Designing an antibody against the flavin prenyltransferase UbiX

A tyrosine on a strand of UbiX lies within reach of both chains of the antibody Fv studied here. Around it are a second tyrosine, a phenylalanine and several loops and helices bearing charged side chains. Every structure here is modelled, and every verdict on binding is a prediction rather than a measurement.

Target sequence: MSVIIAITGASGIVLAERLIEELSKIKNIEIYTIISKNAENIMNYETFDIEKVRRLSGYIYREDELDAEISSSSFIADAMVIVPCSMKTLSSIANGFSDNLITRVAENILKLNKKLVVVPRDTPLSLNAIENMRKLKLQNALILPPNMAYYYKPKTVDDVTNFFVGKILDALGIENKLYERWKCQGFD

Starting Fv: VH: QVQLVESGGGVVQPGRSLRLSCAASGFTVGDVRMHWVRQAPGKGLEWVAVIQPGTGATSYIESVKGRFTISRDNSKNTLYLQMNSLRVEDTAVYYCALVESYNGKLSINWGQGTLVTVSS VL: DVVMTQSPLSLAVTLGQPASISCRSTQSTPKDRLFYQYNWFQQRPGQSPRRLIYKISNRDSGVPDRFSGSESGTDFTLKISRVEAEDVGLYYCMQMRPSRWTFGQGTKVEIK

Backbone model:
Amino acid sequence: MSVIIAITGASGIVLAERLIEELSKIKNIEIYTIISKNAENIMNYETFDIEKVRRLSGYIYREDELDAEISSSSFIADAMVIVPCSMKTLSSIANGFSDNLITRVAENILKLNKKLVVVPRDTPLSLNAIENMRKLKLQNALILPPNMAYYYKPKTVDDVTNFFVGKILDALGIENKLYERWKCQGFD
Amino acid sequence: QVQLVESGGGVVQPGRSLRLSCAASGFTVGDVRMHWVRQAPGKGLEWVAVIQPGTGATSYIESVKGRFTISRDNSKNTLYLQMNSLRVEDTAVYYCALVESYNGKLSINWGQGTLVTVSS
Amino acid sequence: DVVMTQSPLSLAVTLGQPASISCRSTQSTPKDRLFYQYNWFQQRPGQSPRRLIYKISNRDSGVPDRFSGSESGTDFTLKISRVEAEDVGLYYCMQMRPSRWTFGQGTKVEIK
Repeated sequence: MSVIIAITGASGIVLAERLIEELSKIKNIEIYTIISKNAENIMNYETFDIEKVRRLSGYIYREDELDAEISSSSFIADAMVIVPCSMKTLSSIANGFSDNLITRVAENILKLNKKLVVVPRDTPLSLNAIENMRKLKLQNALILPPNMAYYYKPKTVDDVTNFFVGKILDALGIENKLYERWKCQGFD
Repeated sequence: QVQLVESGGGVVQPGRSLRLSCAASGFTVGDVRMHWVRQAPGKGLEWVAVIQPGTGATSYIESVKGRFTISRDNSKNTLYLQMNSLRVEDTAVYYCALVESYNGKLSINWGQGTLVTVSS
Repeated sequence: DVVMTQSPLSLAVTLGQPASISCRSTQSTPKDRLFYQYNWFQQRPGQSPRRLIYKISNRDSGVPDRFSGSESGTDFTLKISRVEAEDVGLYYCMQMRPSRWTFGQGTKVEIK
């Protein structure tokens, strides 16, 4: 299984680090990581272990590497996760602008009916952000915003991080035990 | 216990064809990236071709493009290299190799090689 | 395209002394993901290649500690801290990309 992980300039880049860590533990998942320039800026403000990401990724790219082999429509990954997805990246993909490696790969994933998981983070959401999420959902992208849930009674930041990473793994169809799942109580 | 066993090498005349096989065990050939690498007698290693997992997208070194075809048969768990229009410079030991991914590491497993000699 | 250039191409080393082999990607462009794709291989006479180092500096399984990889400026280096008799053979650097591998020319290591 080949998975492309794009890290863009929104709060929550730790989700990407933890996701890469979990994926790396699974035999024969090849991880292709793309880091945007704005994600690098977020690293000045949020805890993030870039050396771990570089070590645990099979391949790593900057967003300006437009001729990277993963940008070709003949390179077909099984899935792409954009985590976190900035409002800029969301708008670009929703409206078909393929001006960097992340948006170019995302367009190829959508064209070829492969799984695209988008983790958009912004608060509050503008009308344009909501409309762009709608456009991507109409193209069968999975929209997975990091909305809070308390039913697993989180006690640490890591509990919250593991919950969302677990949800992303579920979206990829990957079995995991990162969070306590609903028992037969019927809240969902 | 990953194992790769190449076969189908031999002596052939220029312009003829030969099909190499790489029988695999311990994994499914369609699930991993697989390569052919060759080494001419007394020379260095030269990458020849790759087949991608899943989709089966392929790439080749320029000198074999249009003449060689990498393929796989999932039901026989076997990788192939079809070599057409053989030339003397194709004389080499041919290795198959696979790439597995775990914990950020791309592990490489090699077969023992099979010799192809192209001579007139 | 990318060319991998090794130096030296032949190296005679006294048993127990250090050895060093350099590899440089003679670029086309930085778009080839150079930092995480470099490997070092050993090939003993009549044997299949064996990987020593992946991702520039990580030892592969079962590789002795006397082998190390590092980055120096634009070059990637394989070091053997104390050469042993079993270290005789050919050594290759390799750039690994998802759809292409590129090997250096090889370095022959001998005991003098």

Binder residues carry H: or L: for the heavy or light chain, and target residues have no prefix. Numbering is sequential along each chain, not by an antibody scheme.

The central tyrosine is Tyr59, contacted at the start by H:Leu106, L:Gln37 and L:Pro98. Nearby, CDR-H3 follows the target from Ser24 to Glu30. Each variant is built on and compared with the reference, the best design so far, which is initially the starting Fv.

The first variant, H:Gly104→Pro, is predicted to be far worse than the reference. This CDR-H3 glycine only grazes Ser24, Arg55, Leu56 and Ser57, yet with proline the model finds no reliable way to seat the binder. Proline adds bulk and restricts the backbone, and either could disturb a loop lying so close to the target.

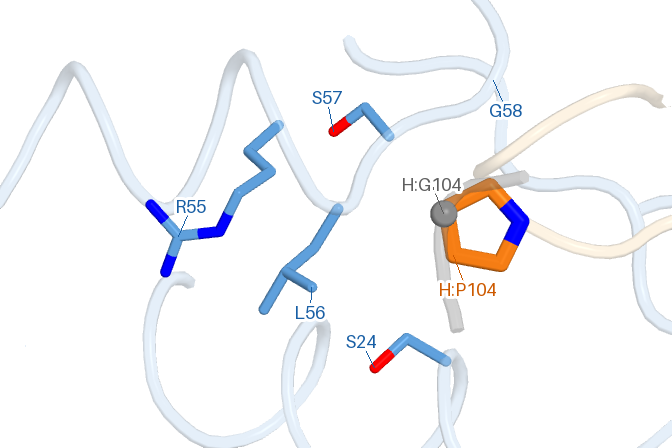
H:Gly104→Pro beside Ser24, Arg55, Leu56 and Ser57, with the old side chain gray, the new one orange and target residues blue. The close-ups each come from a single predicted structure, whose polar contacts are dashed; a bond that most other predictions lack is treated as absent in the text.

Carrying H:Gly54→Ile and L:Phe35→Pro, the binder is predicted to bind better than the reference. Neither original residue holds a steady contact. Now the isoleucine in CDR-H2 rests against Met1 and Asp78, the proline in CDR-L1 meets Ile60, and L:Asp32 gains a salt bridge to Arg62. The added packing and charge pairing plausibly help, though the two replacements cannot be credited separately. Both are carried into the new reference.

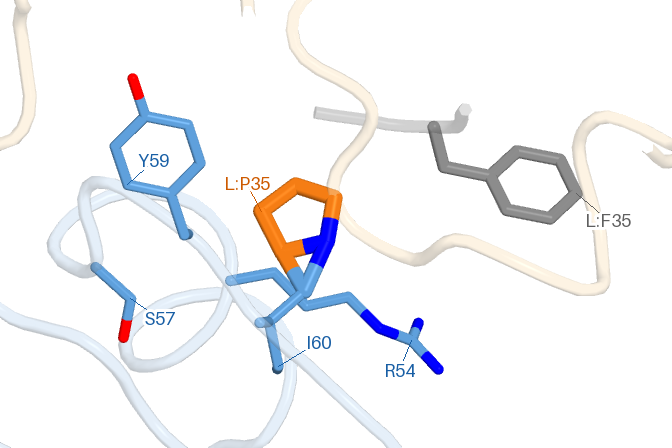
L:Phe35→Pro with target residues Arg54, Ser57, Tyr59 and Ile60.

With H:Gly104→Ser, the predicted interface is likely far poorer than that of the reference. The light touch of glycine again gives way to an uncertain placement of the whole binder. Since even small serine fares like proline, the position probably needs either the absence of a side chain or a backbone shape that only glycine adopts easily.

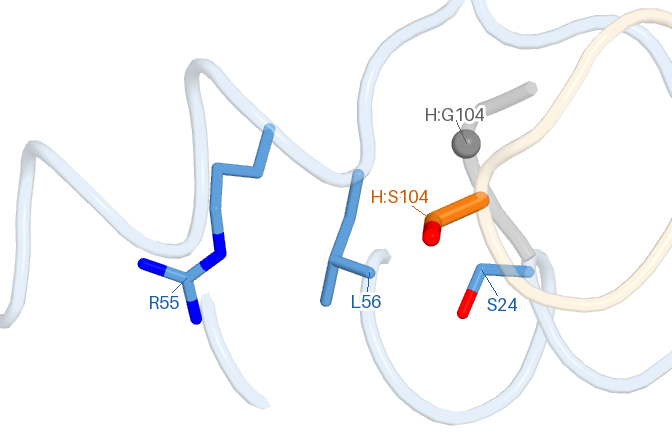
H:Gly104→Ser with target residues Ser24, Arg55 and Leu56.

If H:Tyr102→Thr and L:Pro98→Ile are tested together, the variant is expected to come out far behind the reference. The tyrosine lies against Lys25 and Lys27, while the CDR-L3 proline nestles among the aromatic rings of Tyr32, Tyr59 and Phe75. No dependable complex emerges after the change. Threonine may be too short to cover the lysines, or isoleucine may spoil the shape of CDR-L3; the pair does not tell us which.

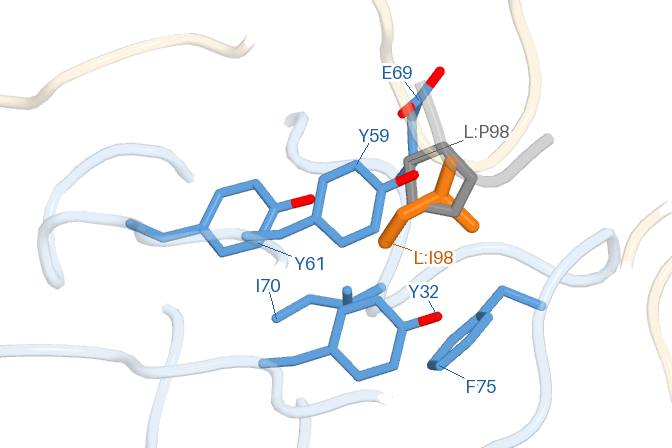
L:Pro98→Ile with target residues Tyr32, Tyr59, Glu69 and Phe75.

Carrying H:Arg33→Glu, the binder forms a predicted interaction that roughly matches that of the reference. The CDR-H1 arginine makes a salt bridge to Glu30 and a hydrogen bond to Tyr32. Glutamate loses both and puts a like charge near Glu30, and the bridge from L:Asp32 to Arg62 also goes. H:Val32 gains contact with Asn28 and L:Pro35 with Glu65, but the contacts do not really explain why the charge reversal costs so little. The reference keeps arginine.

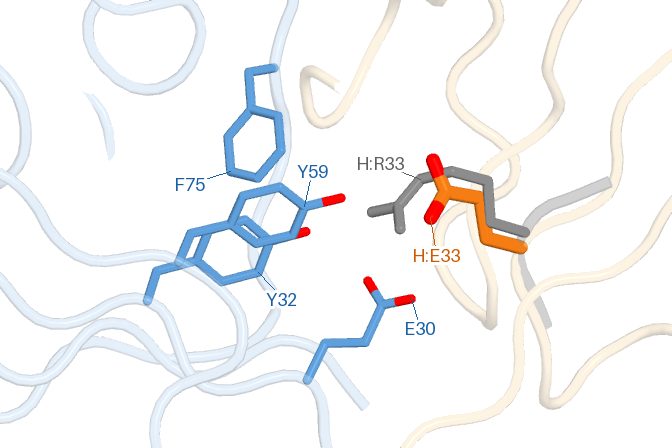
H:Arg33→Glu with target residues Glu30, Tyr32, Tyr59 and Phe75.

Following H:Thr55→Gln and L:Arg97→Lys, the complex shows essentially unchanged predicted binding. Glutamine in CDR-H2 leans on Ile76 as threonine does. In CDR-L3, lysine keeps the positive charge but loses arginine's salt bridge to Glu69, only brushing that residue and Tyr59. The bridge may be worth little, as is common where water competes for charges. Neither replacement is kept.

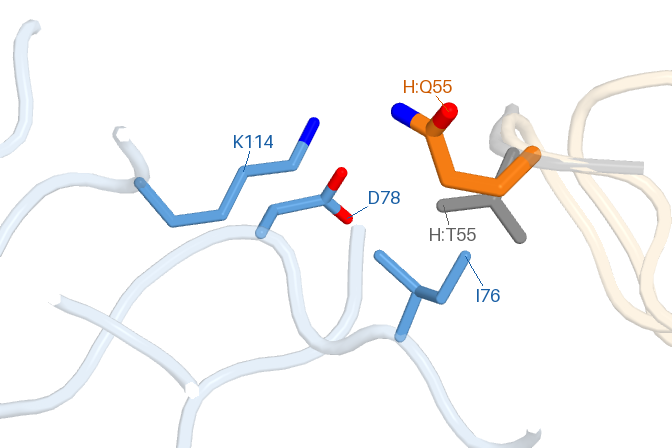
H:Thr55→Gln with target residues Ile76, Asp78 and Lys114.

For H:Ser101→Asp, the prediction is far worse than for the reference. This CDR-H3 serine hydrogen-bonds through its backbone to Asn28, bonds to the backbone of Ile29 and touches Glu30. With aspartate, no convincing bound arrangement remains. A likely reason is that a carboxylate cannot normally donate a hydrogen bond and would sit near the negative charge of Glu30.

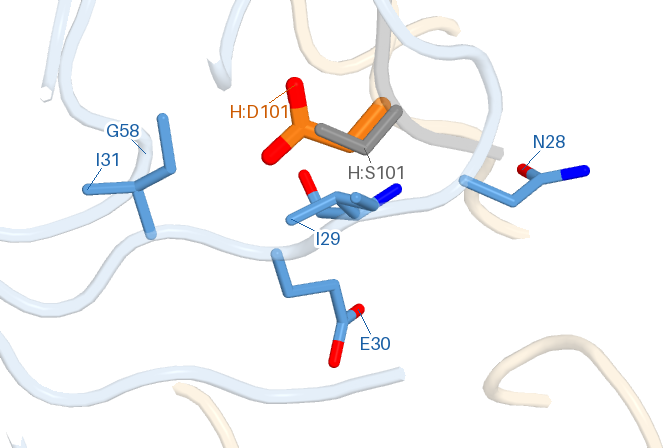
H:Ser101→Asp with target residues Asn28, Ile29 and Glu30.

Carrying H:Tyr102→Leu and H:Leu106→Phe, the binder is predicted to bind far better than the reference. Both CDR-H3 positions keep their partners: Lys25 and Lys27 for the first, and Glu30, Gly58 and Tyr59 for the second. Elsewhere, L:Pro98 gains packing with Glu69 while L:Arg97 loses it, and H:Ser101 loses its contact with Glu30.

With so little change in partners, we can only infer a better fit. Leucine suits the nonpolar stems of lysines, and a flat phenyl ring can lie over a glycine and beside a tyrosine. Their separate contributions are unknown, and both enter the reference.

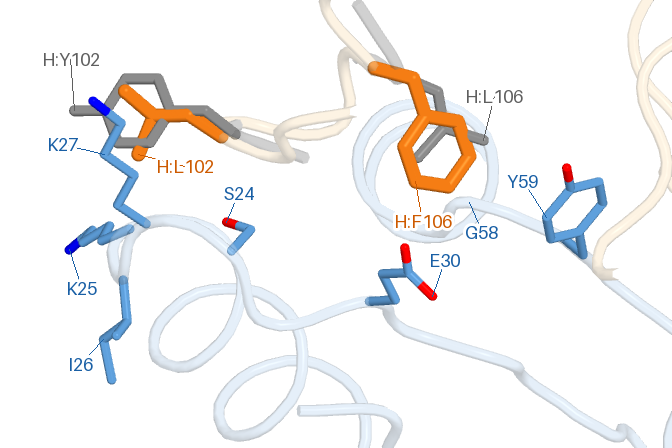
H:Tyr102→Leu and H:Leu106→Phe with target residues Lys25, Lys27, Glu30, Gly58 and Tyr59.

With H:Leu102→Val and L:Lys55→Pro, the modelled interface is likely far weaker than that of the reference. Leucine covers the two target lysines, and the CDR-L2 lysine donates hydrogen bonds to the backbone of Arg55 and Ser57. The variant cannot be placed with confidence. Valine shortens the reach at H:102, as threonine does, but proline could equally distort CDR-L2.

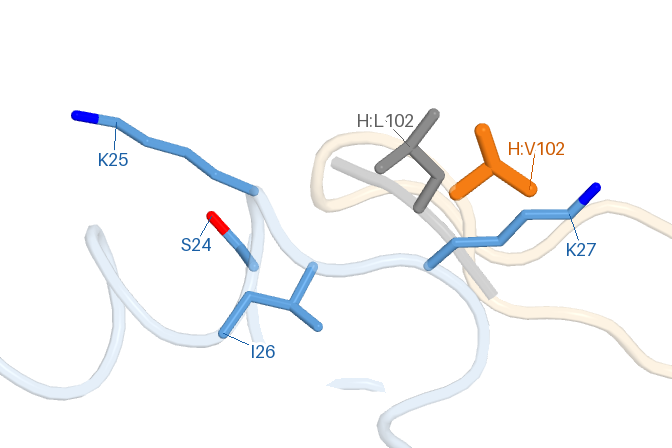
H:Leu102→Val with target residues Ser24, Lys25, Ile26 and Lys27.

If L:Ser99→Ile is tested, it is expected to come out ahead of the reference. The CDR-L3 serine touches Glu69 and bonds to it through both backbone and side chain. Isoleucine gives up the side-chain bond, keeps the backbone one and extends its packing to Ser74 and Phe75, while L:Arg97 again packs against Glu69. Covering this partly nonpolar patch apparently outweighs the lost hydroxyl. Isoleucine is carried forward.

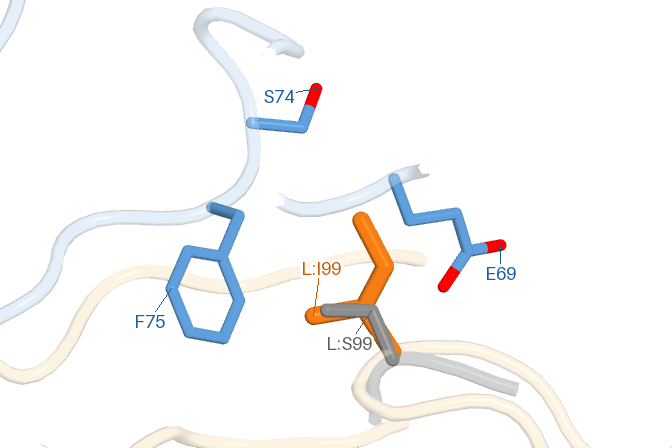
L:Ser99→Ile with target residues Glu69, Ser74 and Phe75.

Carrying H:Ser101→Asn and L:Arg97→Ala, the binder forms an interaction computed to be about as strong as that of the reference. Asparagine preserves the hydrogen bonds to Asn28 and Ile29, though not the contact with Glu30. Alanine gives up the salt bridge to Glu69, and H:Gln52 gains contact with Phe75. Asparagine is close to aspartate in size, so the earlier trouble at H:101 probably reflects charge or hydrogen bonding rather than bulk. The reference stands.

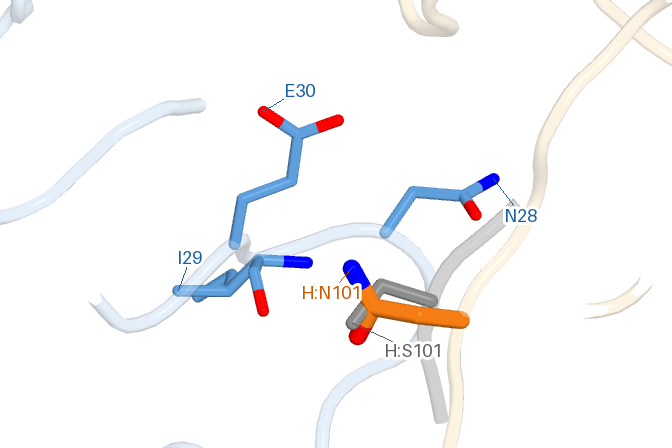
H:Ser101→Asn with target residues Asn28, Ile29 and Glu30.

Following H:Asp31→Leu and H:Leu102→Ile, the complex shows about the same predicted binding. Either residue at H:31, in CDR-H1, scarcely reaches Met1 and Asn28. Isoleucine at H:102 keeps both lysine contacts and adds Ile26. Elsewhere, L:Leu34 meets Ile60, and L:Met96 loses a backbone hydrogen bond to Tyr59. Isoleucine branches next to the backbone just as valine and threonine do, so if those two are harmful here, their smaller size is the likelier cause. Neither replacement is adopted.

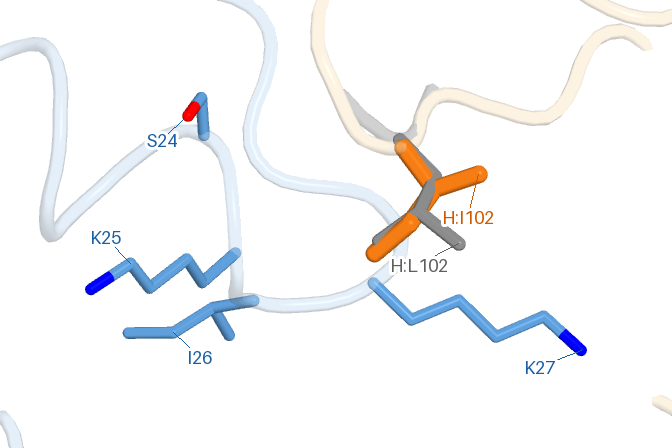
H:Leu102→Ile with target residues Ser24, Lys25, Ile26 and Lys27.

The pair L:Asp32→Ser and L:Ile99→Pro is predicted to be worse than the reference. Serine in CDR-L1 cannot keep the salt bridge to Arg62. Proline, which has no backbone NH, still touches Glu69 but loses the hydrogen bond to it, along with the packing on Ser74 and Phe75. Also lost are the bonds from H:Gln52 to Ser74 and L:Met96 to Tyr59, and the contact of L:Pro98 with Glu69. Either replacement may contribute, although the Arg62 bridge also disappears with H:Arg33→Glu at no evident cost.

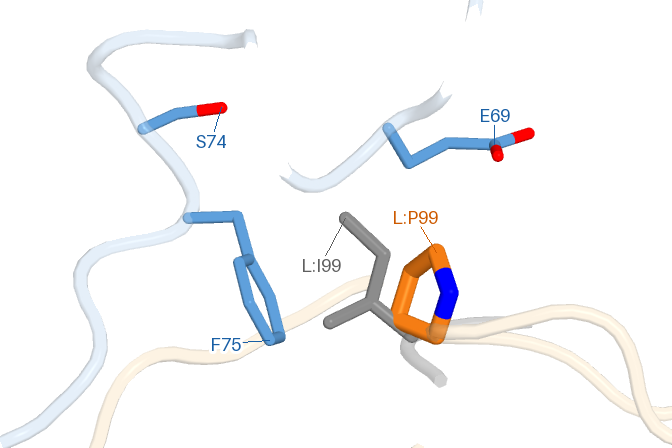
L:Ile99→Pro with target residues Glu69, Ser74 and Phe75.

Carrying L:Lys55→Asp, the binder is predicted to bind much like the reference. The hydrogen bonds to the backbone of Arg55 and Ser57 vanish, and aspartate finds no steady partner. Those bonds therefore seem dispensable, which suggests that the earlier setback with H:Val102 and L:Pro55 comes from the valine or from proline's effect on the loop. The reference keeps lysine.

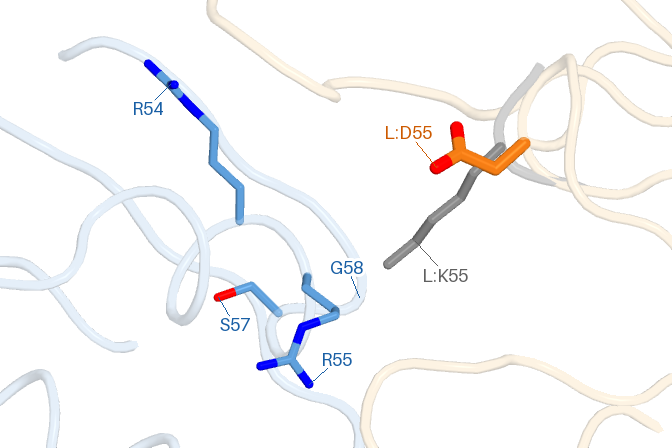
L:Lys55→Asp with target residues Arg54, Arg55, Ser57 and Gly58.

The best design overall is thus the one completed by L:Ser99→Ile, which also carries H:Gly54→Ile, L:Phe35→Pro, H:Tyr102→Leu and H:Leu106→Phe. Its interface is modelled with confidence, with L:Pro35 now against Tyr61, and it is predicted to bind far better than the starting Fv.

Final Fv: VH: QVQLVESGGGVVQPGRSLRLSCAASGFTVGDVRMHWVRQAPGKGLEWVAVIQPITGATSYIESVKGRFTISRDNSKNTLYLQMNSLRVEDTAVYYCALVESLNGKFSINWGQGTLVTVSS VL: DVVMTQSPLSLAVTLGQPASISCRSTQSTPKDRLPYQYNWFQQRPGQSPRRLIYKISNRDSGVPDRFSGSESGTDFTLKISRVEAEDVGLYYCMQMRPIRWTFGQGTKVEIK

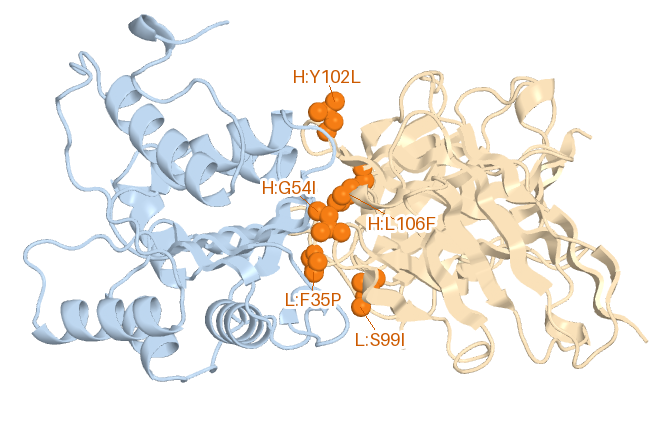
The whole final complex, with the target pale blue, the binder pale orange and side chains that differ from the start as orange spheres.

For this target, the predictions favor a closely fitted CDR-H3 supported by nonpolar packing. That means glycine at H:104, a neutral hydrogen-bonding residue such as serine or asparagine at H:101, leucine or isoleucine at H:102 against Lys25 and Lys27, and, alongside it, phenylalanine at H:106 against Gly58 and Tyr59. In CDR-L3 they favor keeping L:Pro98 among the aromatic rings, with isoleucine at L:99 to cover Phe75 while its backbone bonds to Glu69. H:Ile54 and L:Pro35 are favored as a pair.

The charged side chains at H:33, L:55 and L:97 appear replaceable, despite their polar contacts. The predictions argue most directly against a side chain at H:104 and a negative charge at H:101. On the weaker evidence of paired replacements, they also discourage short side chains at H:102, isoleucine at L:98, and proline at L:55 or L:99.